# Editing a minibinder against an abortive phage infection protein

Our target was an abortive phage infection protein from Lactobacillaceae, possibly a single domain of it.

The target sequence: MAEASTDYNQLLNKLESGEIDKIEVKPESFMQFQTAYMNFDHRKRVIGSATEGGVITYVYERDDQNKTS

The starting binder: SIEKEVEREAEKIVKEMKRLVREAKKKGLDLVKVSKELPPEHILKLIDLLFKKGFRNVKLRSEDIKGKEYIVISAEYPLKGSPIPIERLLQVN

Co-folded model of the target and the binder:
């Protein structure tokens, strides 16, 4: 029986663009997320913070947000 | 069983991380890096065990070393005085 799958490739693109500010990955979805994550070109900017329940929250790290002119 | 093997490997890693934390504190070092290749399915068990053994601030990032891609897990272990960060490299196939 197929469950509705989460398209983590799309979510990673949205995270990079700023359309979303985080991706929460439950333990049962981790391997699916990991597959998309390893194929994502800018994955070095995607930082995960784990919680005791096993949910990992990924955010996009940006280094130009404090630019001054 | 696979579940027991994963748990045994995670326990070995955490034990080694604790040893390295004690060694680093003795030398006054702030950061300990541990490198080990693990299957991706072991990551969740390692994280769970890290929390159960008193590690905090568990983070994951990707690192590209010589064309190979790794997941780096960093964590802190609170010791008297200050926590000492620990990084752990996991290779994902």
């Amino acid at each position: 029986m197929a469950e509705a799958s989460t398209d983590y490739n799309q979510l990673l693109n949205k995270l990079e663009s700023g359309e979303i500010d985080k991706i929460e990955v439950k333990p049962e979805s981790f391997m699916q997320f990991q597959t998309a994550y390893m194929n994502f070109d800018h994955r070095k900017r995607v930082i995960g913070s784990a919680t005791e329940g096993g949910v990992i929250t990924y955010v996009y790290e940006r280094d130009d947000q404090n630019k001054t002119s | 069983s696979i579940e027991k093997e994963v748990e045994r490997e995670a326990e070995k890693i955490v034990k080694e991380m604790k040893r390295l934390v004690r060694e680093a504190k003795k030398k006054g070092l702030d950061l300990v890096k541990v490198s080990k290749e693990l299957p991706p399915e072991h990551i969740l068990k390692l994280i769970d065990l890290l929390f159960k053994k008193g590690f905090r601030n568990v983070k994951l990032r990707s690192e590209d070393i010589k064309g190979k891609e790794y997941i780096v897990i960093s964590a802190e272990y609170p010791l008297k005085g200050s926590p000492i960060p620990i990084e752990r490299l996991l290779q994902v196939n």

All structures and outcomes here came from a prediction model rather than from measurement, and real binding may differ.

## I47Y + F51N + L60Y

Our first candidate, with the binder edits I47Y + F51N + L60Y, was predicted to bind far worse than the starting binder, which remained the parent sequence. The binder's F51 had rested against target A50, T51 and E52, and the small, polar asparagine let go of all three. Binder Y47 still met target A50, while Y60 traded target I56 for Y58 and hydrogen-bonded to Q34. Losing the ring at 51 plausibly contributed.

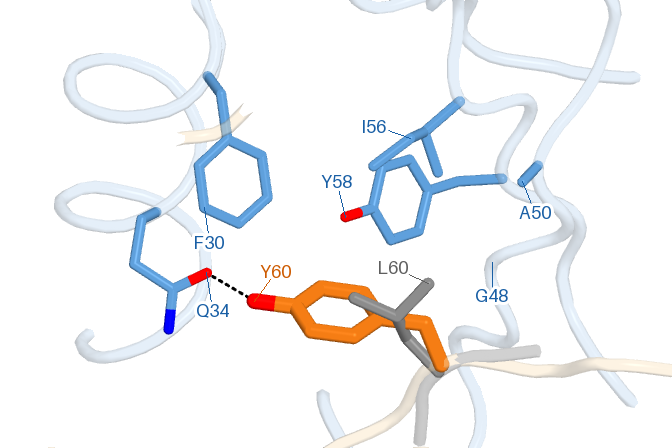
L60Y near target Q34, G48, I56 and Y58, with the old side chain in gray, the new one in orange and target residues in blue. Dashes in these pictures mark polar contacts in a single prediction; the description keeps to bonds found in a majority of the models.

## L60Y + I71F

L60Y + I71F was predicted to be tolerated, leaving the parent sequence in place. This time the binder's Y60 lay against target F30, Q34 and Y58, and F71 kept target Y37 and M38 but left Q34. So a tyrosine could fit at 60, at least in this company.

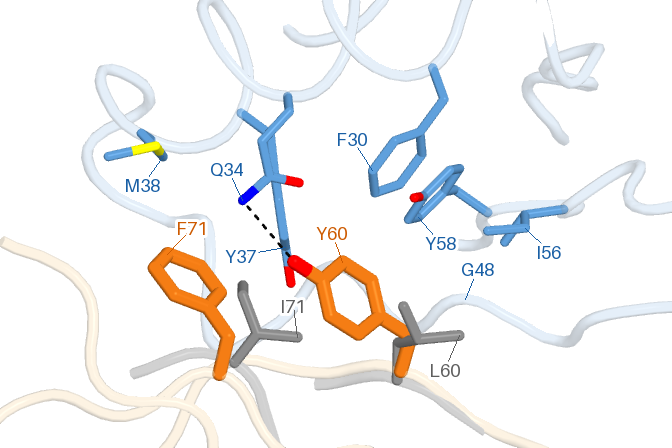
L60Y + I71F among target F30, Q34, Y37, M38 and Y58.

## L60I + E69Q + V92I

In silico, L60I + E69Q + V92I matched the parent sequence and was set aside. Both isoleucines preserved the old contacts, including the backbone hydrogen bond from binder position 60 to target G48. Glutamine at 69 gave up a salt bridge with target R43 but hydrogen-bonded to the backbone of target M38, suggesting that the charge was replaceable.

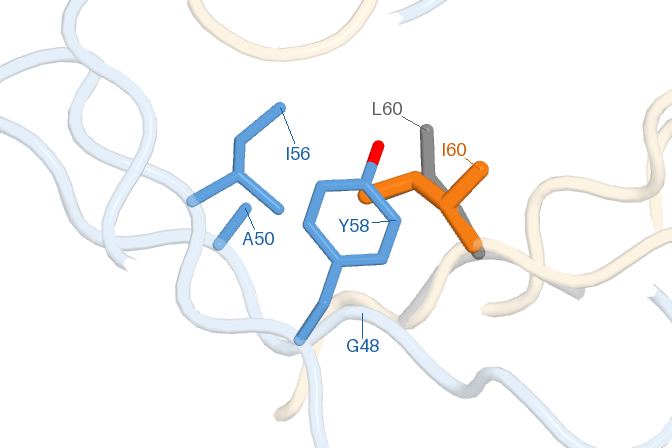
L60I beside target G48, A50, I56 and Y58.

## E3L + V92I

E3L + V92I was predicted to be harmless but was not kept. Position 3, in the binder's first helix, had no lasting contact with the target in either form. At loop position 92, the slightly larger isoleucine leaned on target M38 as valine had.

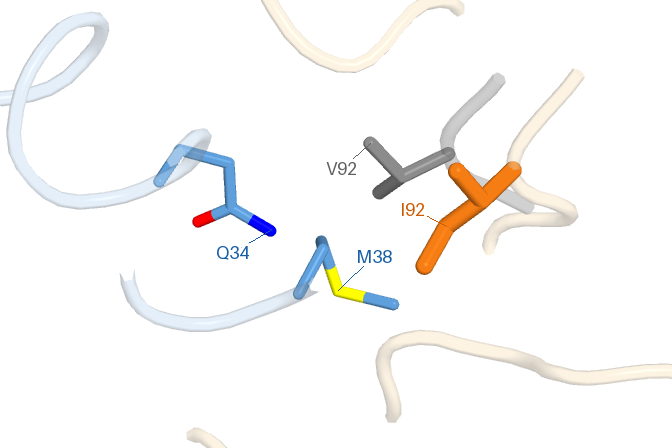
V92I with target Q34 and M38.

## E41F + I71Y

The candidate E41F + I71Y was predicted to bind about as well as the parent sequence, which stayed. The binder's E41 had only grazed target M31, and phenylalanine found no steady partner there. On the third strand, Y71 behaved like the earlier phenylalanine, holding target Y37 and M38 while losing Q34.

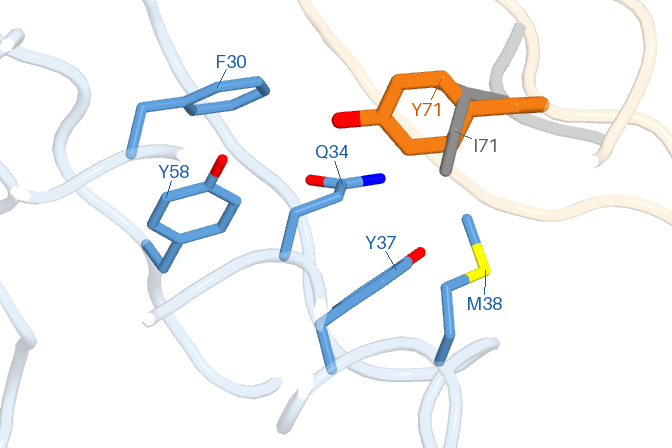
I71Y near target Q34, Y37 and M38.

## P40Q + K59L + E69Q

P40Q + K59L + E69Q was predicted to be neutral and went no further. Binder Q40 met target M31 as proline had, and L59 settled against target S49, which lysine had hardly reached. Q69 again exchanged its salt bridge for a hydrogen bond to the backbone of target M38.

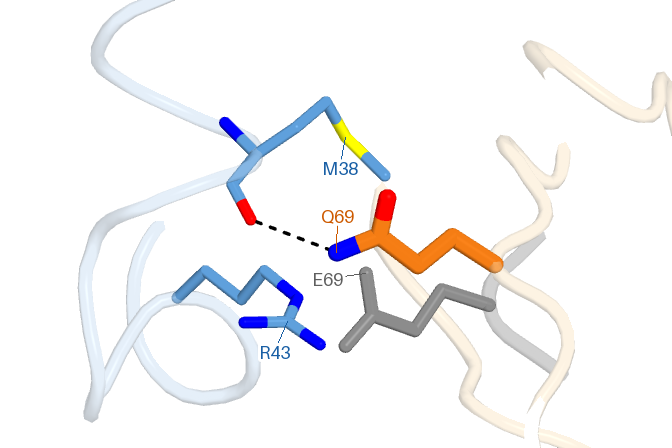
E69Q with target M38 and R43.

## L44A + K59I

L44A + K59I was predicted to be tolerated, without displacing the parent sequence. Notice that alanine at 44, in the binder's second helix, abandoned target P27 and F30. Either that packing mattered little, or new contacts compensated, such as binder I59 against target S49.

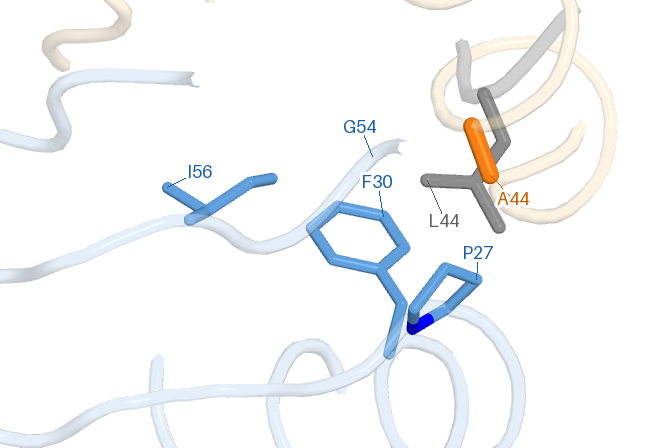
L44A near target P27, F30, G54 and I56.

## P40S + L44M + S62T

With P40S + L44M + S62T, predicted binding held level, so the parent sequence stood. Binder S40 still touched target M31, and the flexible M44 reached target G54 as well as P27 and F30. Threonine at 62, a small hydroxyl residue like serine, kept the backbone hydrogen bond to target Y37 while shifting from target R43 to K44.

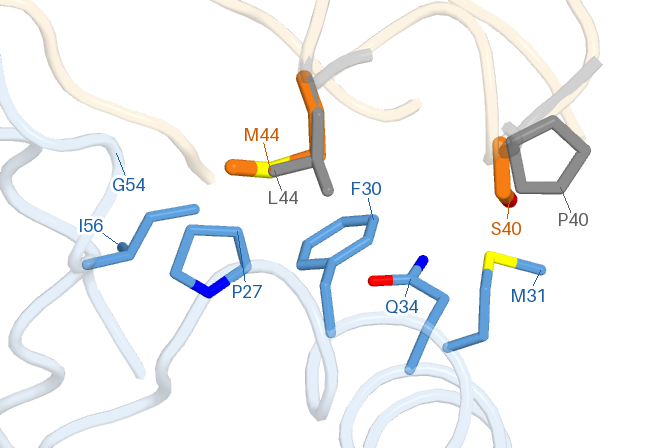
L44M + P40S with target P27, F30, M31 and G54.

## E11K + P40V + L46V

E11K + P40V + L46V outperformed the parent sequence in silico, and all three edits were carried forward. Of these, only position 40 touched the target, with valine lying against target Q34 where proline had met M31. Elsewhere, binder S62 gained a hydrogen bond to target Y37, although some packing was lost. Replacing the rigid proline may have let the second helix sit differently, but K11 and V46 could also have acted through the binder's fold.

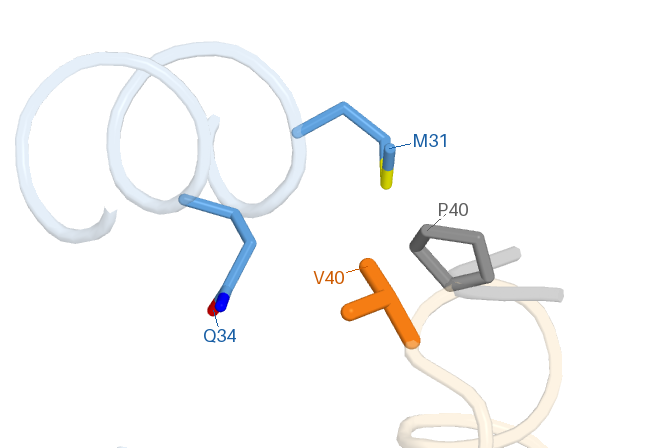
P40V beside target M31 and Q34.

## I43V + K59H

Against this new parent sequence, I43V + K59H was predicted to be harmless, and it was not adopted. The shorter valine at 43 still reached target F30. Histidine at 59 both touched and hydrogen-bonded to target S49, yet that brought no net gain.

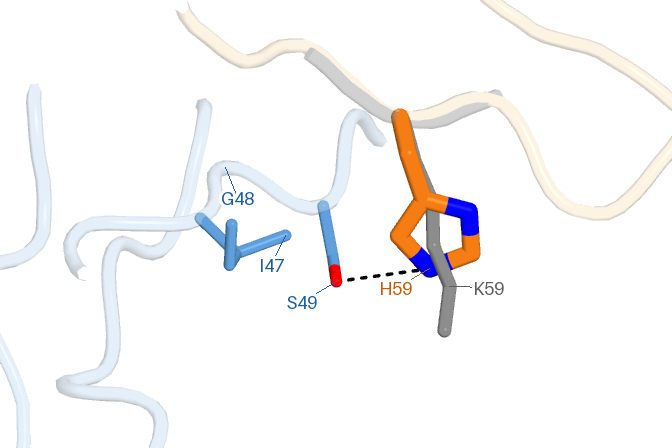
K59H alongside target I47, G48 and S49.

## L44I + K59N

L44I + K59N tied with the parent sequence in silico and was left behind. Isoleucine preserved the hydrophobic contact with target P27 and F30, and asparagine hydrogen-bonded to target S49. Both greasy and polar residues at binder position 59 had now engaged that serine without evident benefit.

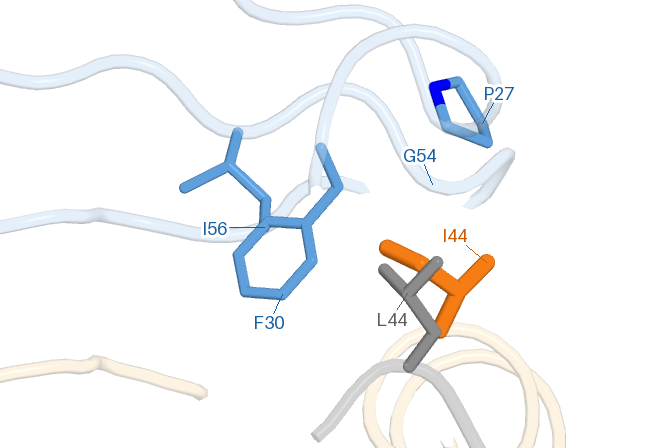
L44I near target P27, F30, G54 and I56.

## L44K + D64W

The pair L44K + D64W was predicted to be tolerated, and the parent sequence was unchanged. The binder's new lysine kept target P27 but lost F30. Tryptophan at 64 removed a salt bridge with the target's K44 and made no stable contact in return, so that charge pair seemed dispensable.

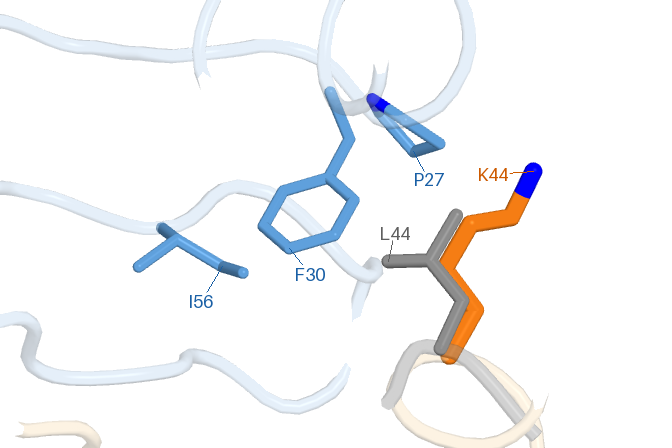
L44K with target P27, F30 and I56.

## F51N + L60H + R61V

F51N + L60H + R61V underperformed in silico and was dropped. Asparagine at 51 only brushed target A50, and binder V58 also lost its packing there. Binder H60 kept the backbone bond to target G48 and hydrogen-bonded to Y58, while V61 met target K44 and I47. Suspicion again fell on the missing ring at 51, though a polar residue at 60 may have cost something too.

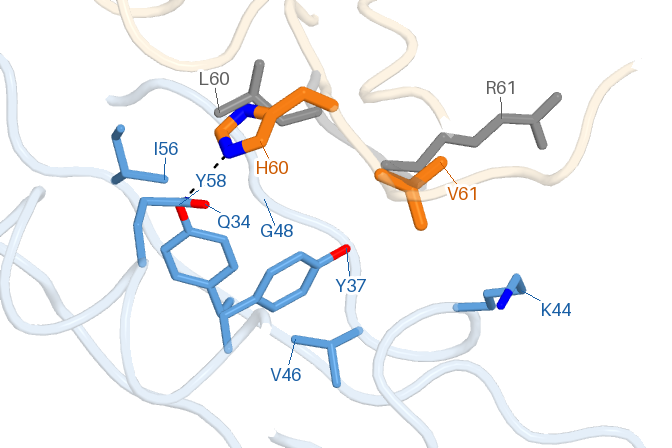
L60H + R61V among target K44, G48, I56 and Y58.

## K18L + F51Y

K18L + F51Y was predicted to be advantageous, and this candidate became the parent sequence. Tyrosine kept the ring against target A50, T51 and E52 and added a hydrogen bond to the backbone of A50. A ring bearing a hydroxyl plausibly suited this stretch of target, offering packing and a polar partner together. Binder position 18 had no steady target contact before or after, but an indirect contribution could not be excluded.

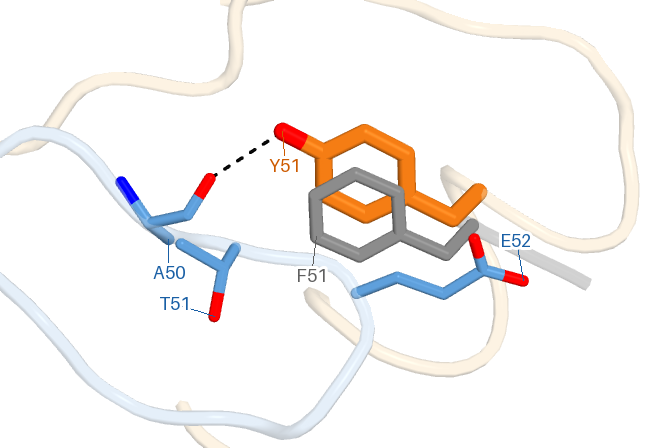
F51Y beside target A50, T51 and E52.

## V34L + S62I

V34L + S62I was predicted to be harmful and was discarded. Binder position 34 stayed out of the interface. Isoleucine at 62 lay against target Y37, M38 and R43, but serine's hydrogen bonds to Y37 disappeared, including the backbone one. Hydrophobic contact apparently made a poor substitute for them.

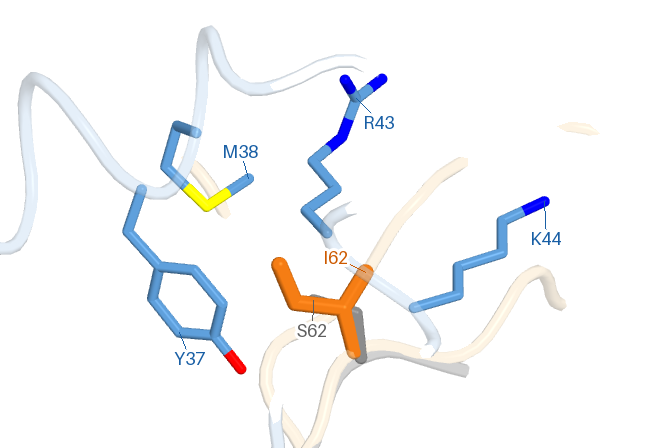
S62I among target Y37, M38, R43 and K44.

## I43Y + L44F + L60Y

In silico, I43Y + L44F + L60Y underperformed by a wide margin, and the parent sequence stayed. Binder Y43 still touched target F30, but F44 lost P27 and F30 and merely skimmed I56. At 60, tyrosine left target I56 for Y58. Three new rings around one hydrophobic patch may have been too much bulk.

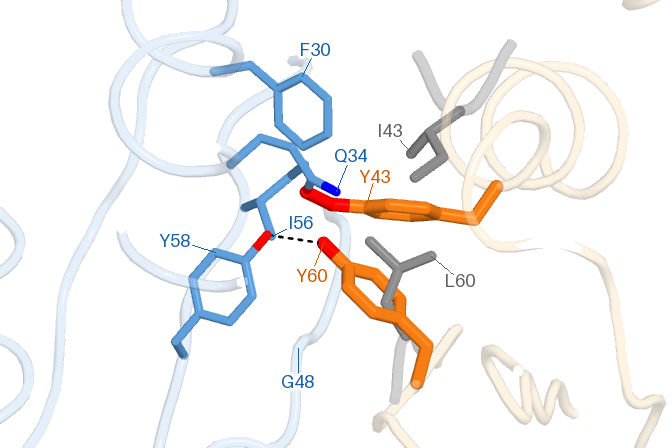
L60Y + I43Y with target F30, G48, I56 and Y58.

## I43T + L44Y + S62N

I43T + L44Y + S62N was predicted to be severely damaging and was not retained. Threonine put a polar group near target F30, and binder Y44 left that ring, touching target P27 and G54. Asparagine at 62 kept the backbone bond to target Y37, but its side chain bonded to target K44 instead. Poorer hydrophobic cover of F30 was one possible cause, inseparable here from the edit at 62.

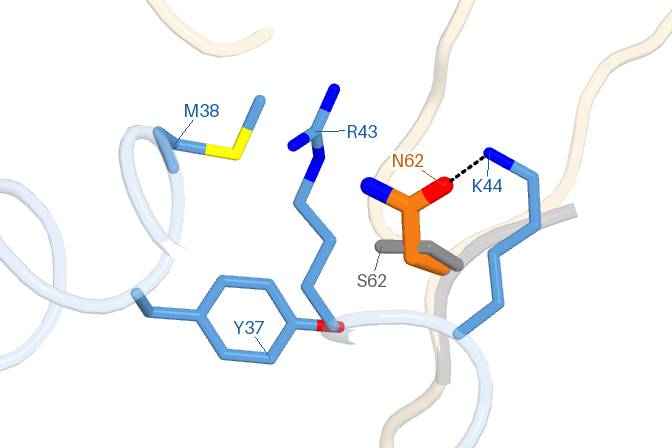
S62N near target Y37, M38, R43 and K44.

## L60Y + D64E + E69M

The candidate L60Y + D64E + E69M was predicted to bind far worse and was rejected. Binder Y60 made extensive contacts, including hydrogen bonds to target Q34 and Y58. However, E64 and M69 lost the salt bridges to target K44 and R43, and binder V40 came away from target M31. Each bridge had been expendable in earlier candidates, so the cost may have come from losing both, from accommodating the tyrosine, or from the combination.

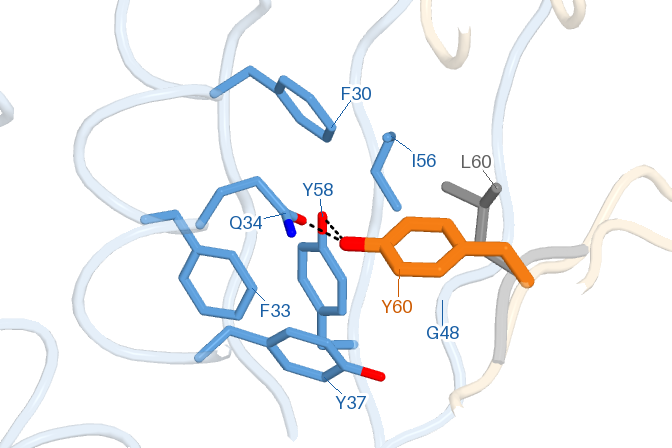
L60Y among target F30, Q34, Y37, G48, I56 and Y58.

## E11K + K18L + P40V + L46V + F51Y

The best design overall carried E11K + K18L + P40V + L46V + F51Y. It was predicted to bind far better than the starting binder, with a confidently modelled interface.

Its sequence: SIEKEVEREAKKIVKEMLRLVREAKKKGLDLVKVSKELPVEHILKVIDLLYKKGFRNVKLRSEDIKGKEYIVISAEYPLKGSPIPIERLLQVN

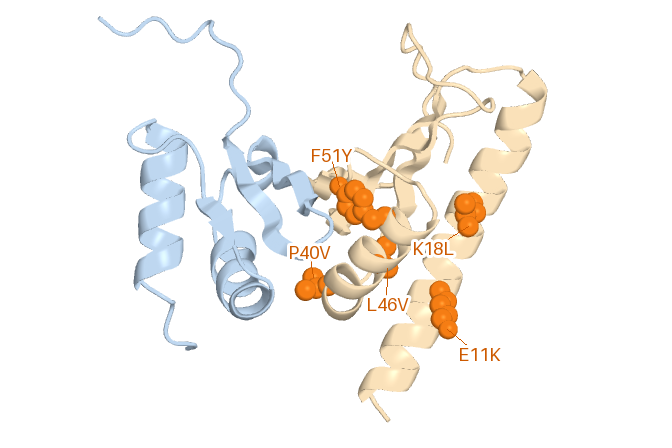
The whole final complex, with the target in pale blue, the binder in pale orange and side chains that differ from the start as orange spheres.

So what did this target want? The predictions favored a binder that paired with its strand, through backbone hydrogen bonds from binder V58 and L60 to target A50 and G48. Alongside, they favored modest aliphatic side chains on the binder's second helix: V40 against target M31 and Q34, I43 and L44 against F30, and I47 against A50 and I56. Binder position 51 did best with a ring, particularly tyrosine, and 62 with a small hydroxyl residue bonding to target Y37. Leucine or isoleucine suited binder position 60. Binder R61, D64 and E69 formed salt bridges with target E61, K44 and R43, respectively.

Binder positions 59 and 71 were permissive, as was 44 for the nonaromatic residues tried. The predictions argued against asparagine at 51, isoleucine at 62, rings at 44 combined with edits at 43, and removing the bridges at 64 and 69 together. A ring at 60 was risky, tolerated only alongside I71F. Because every candidate combined edits, each of these preferences remained an inference.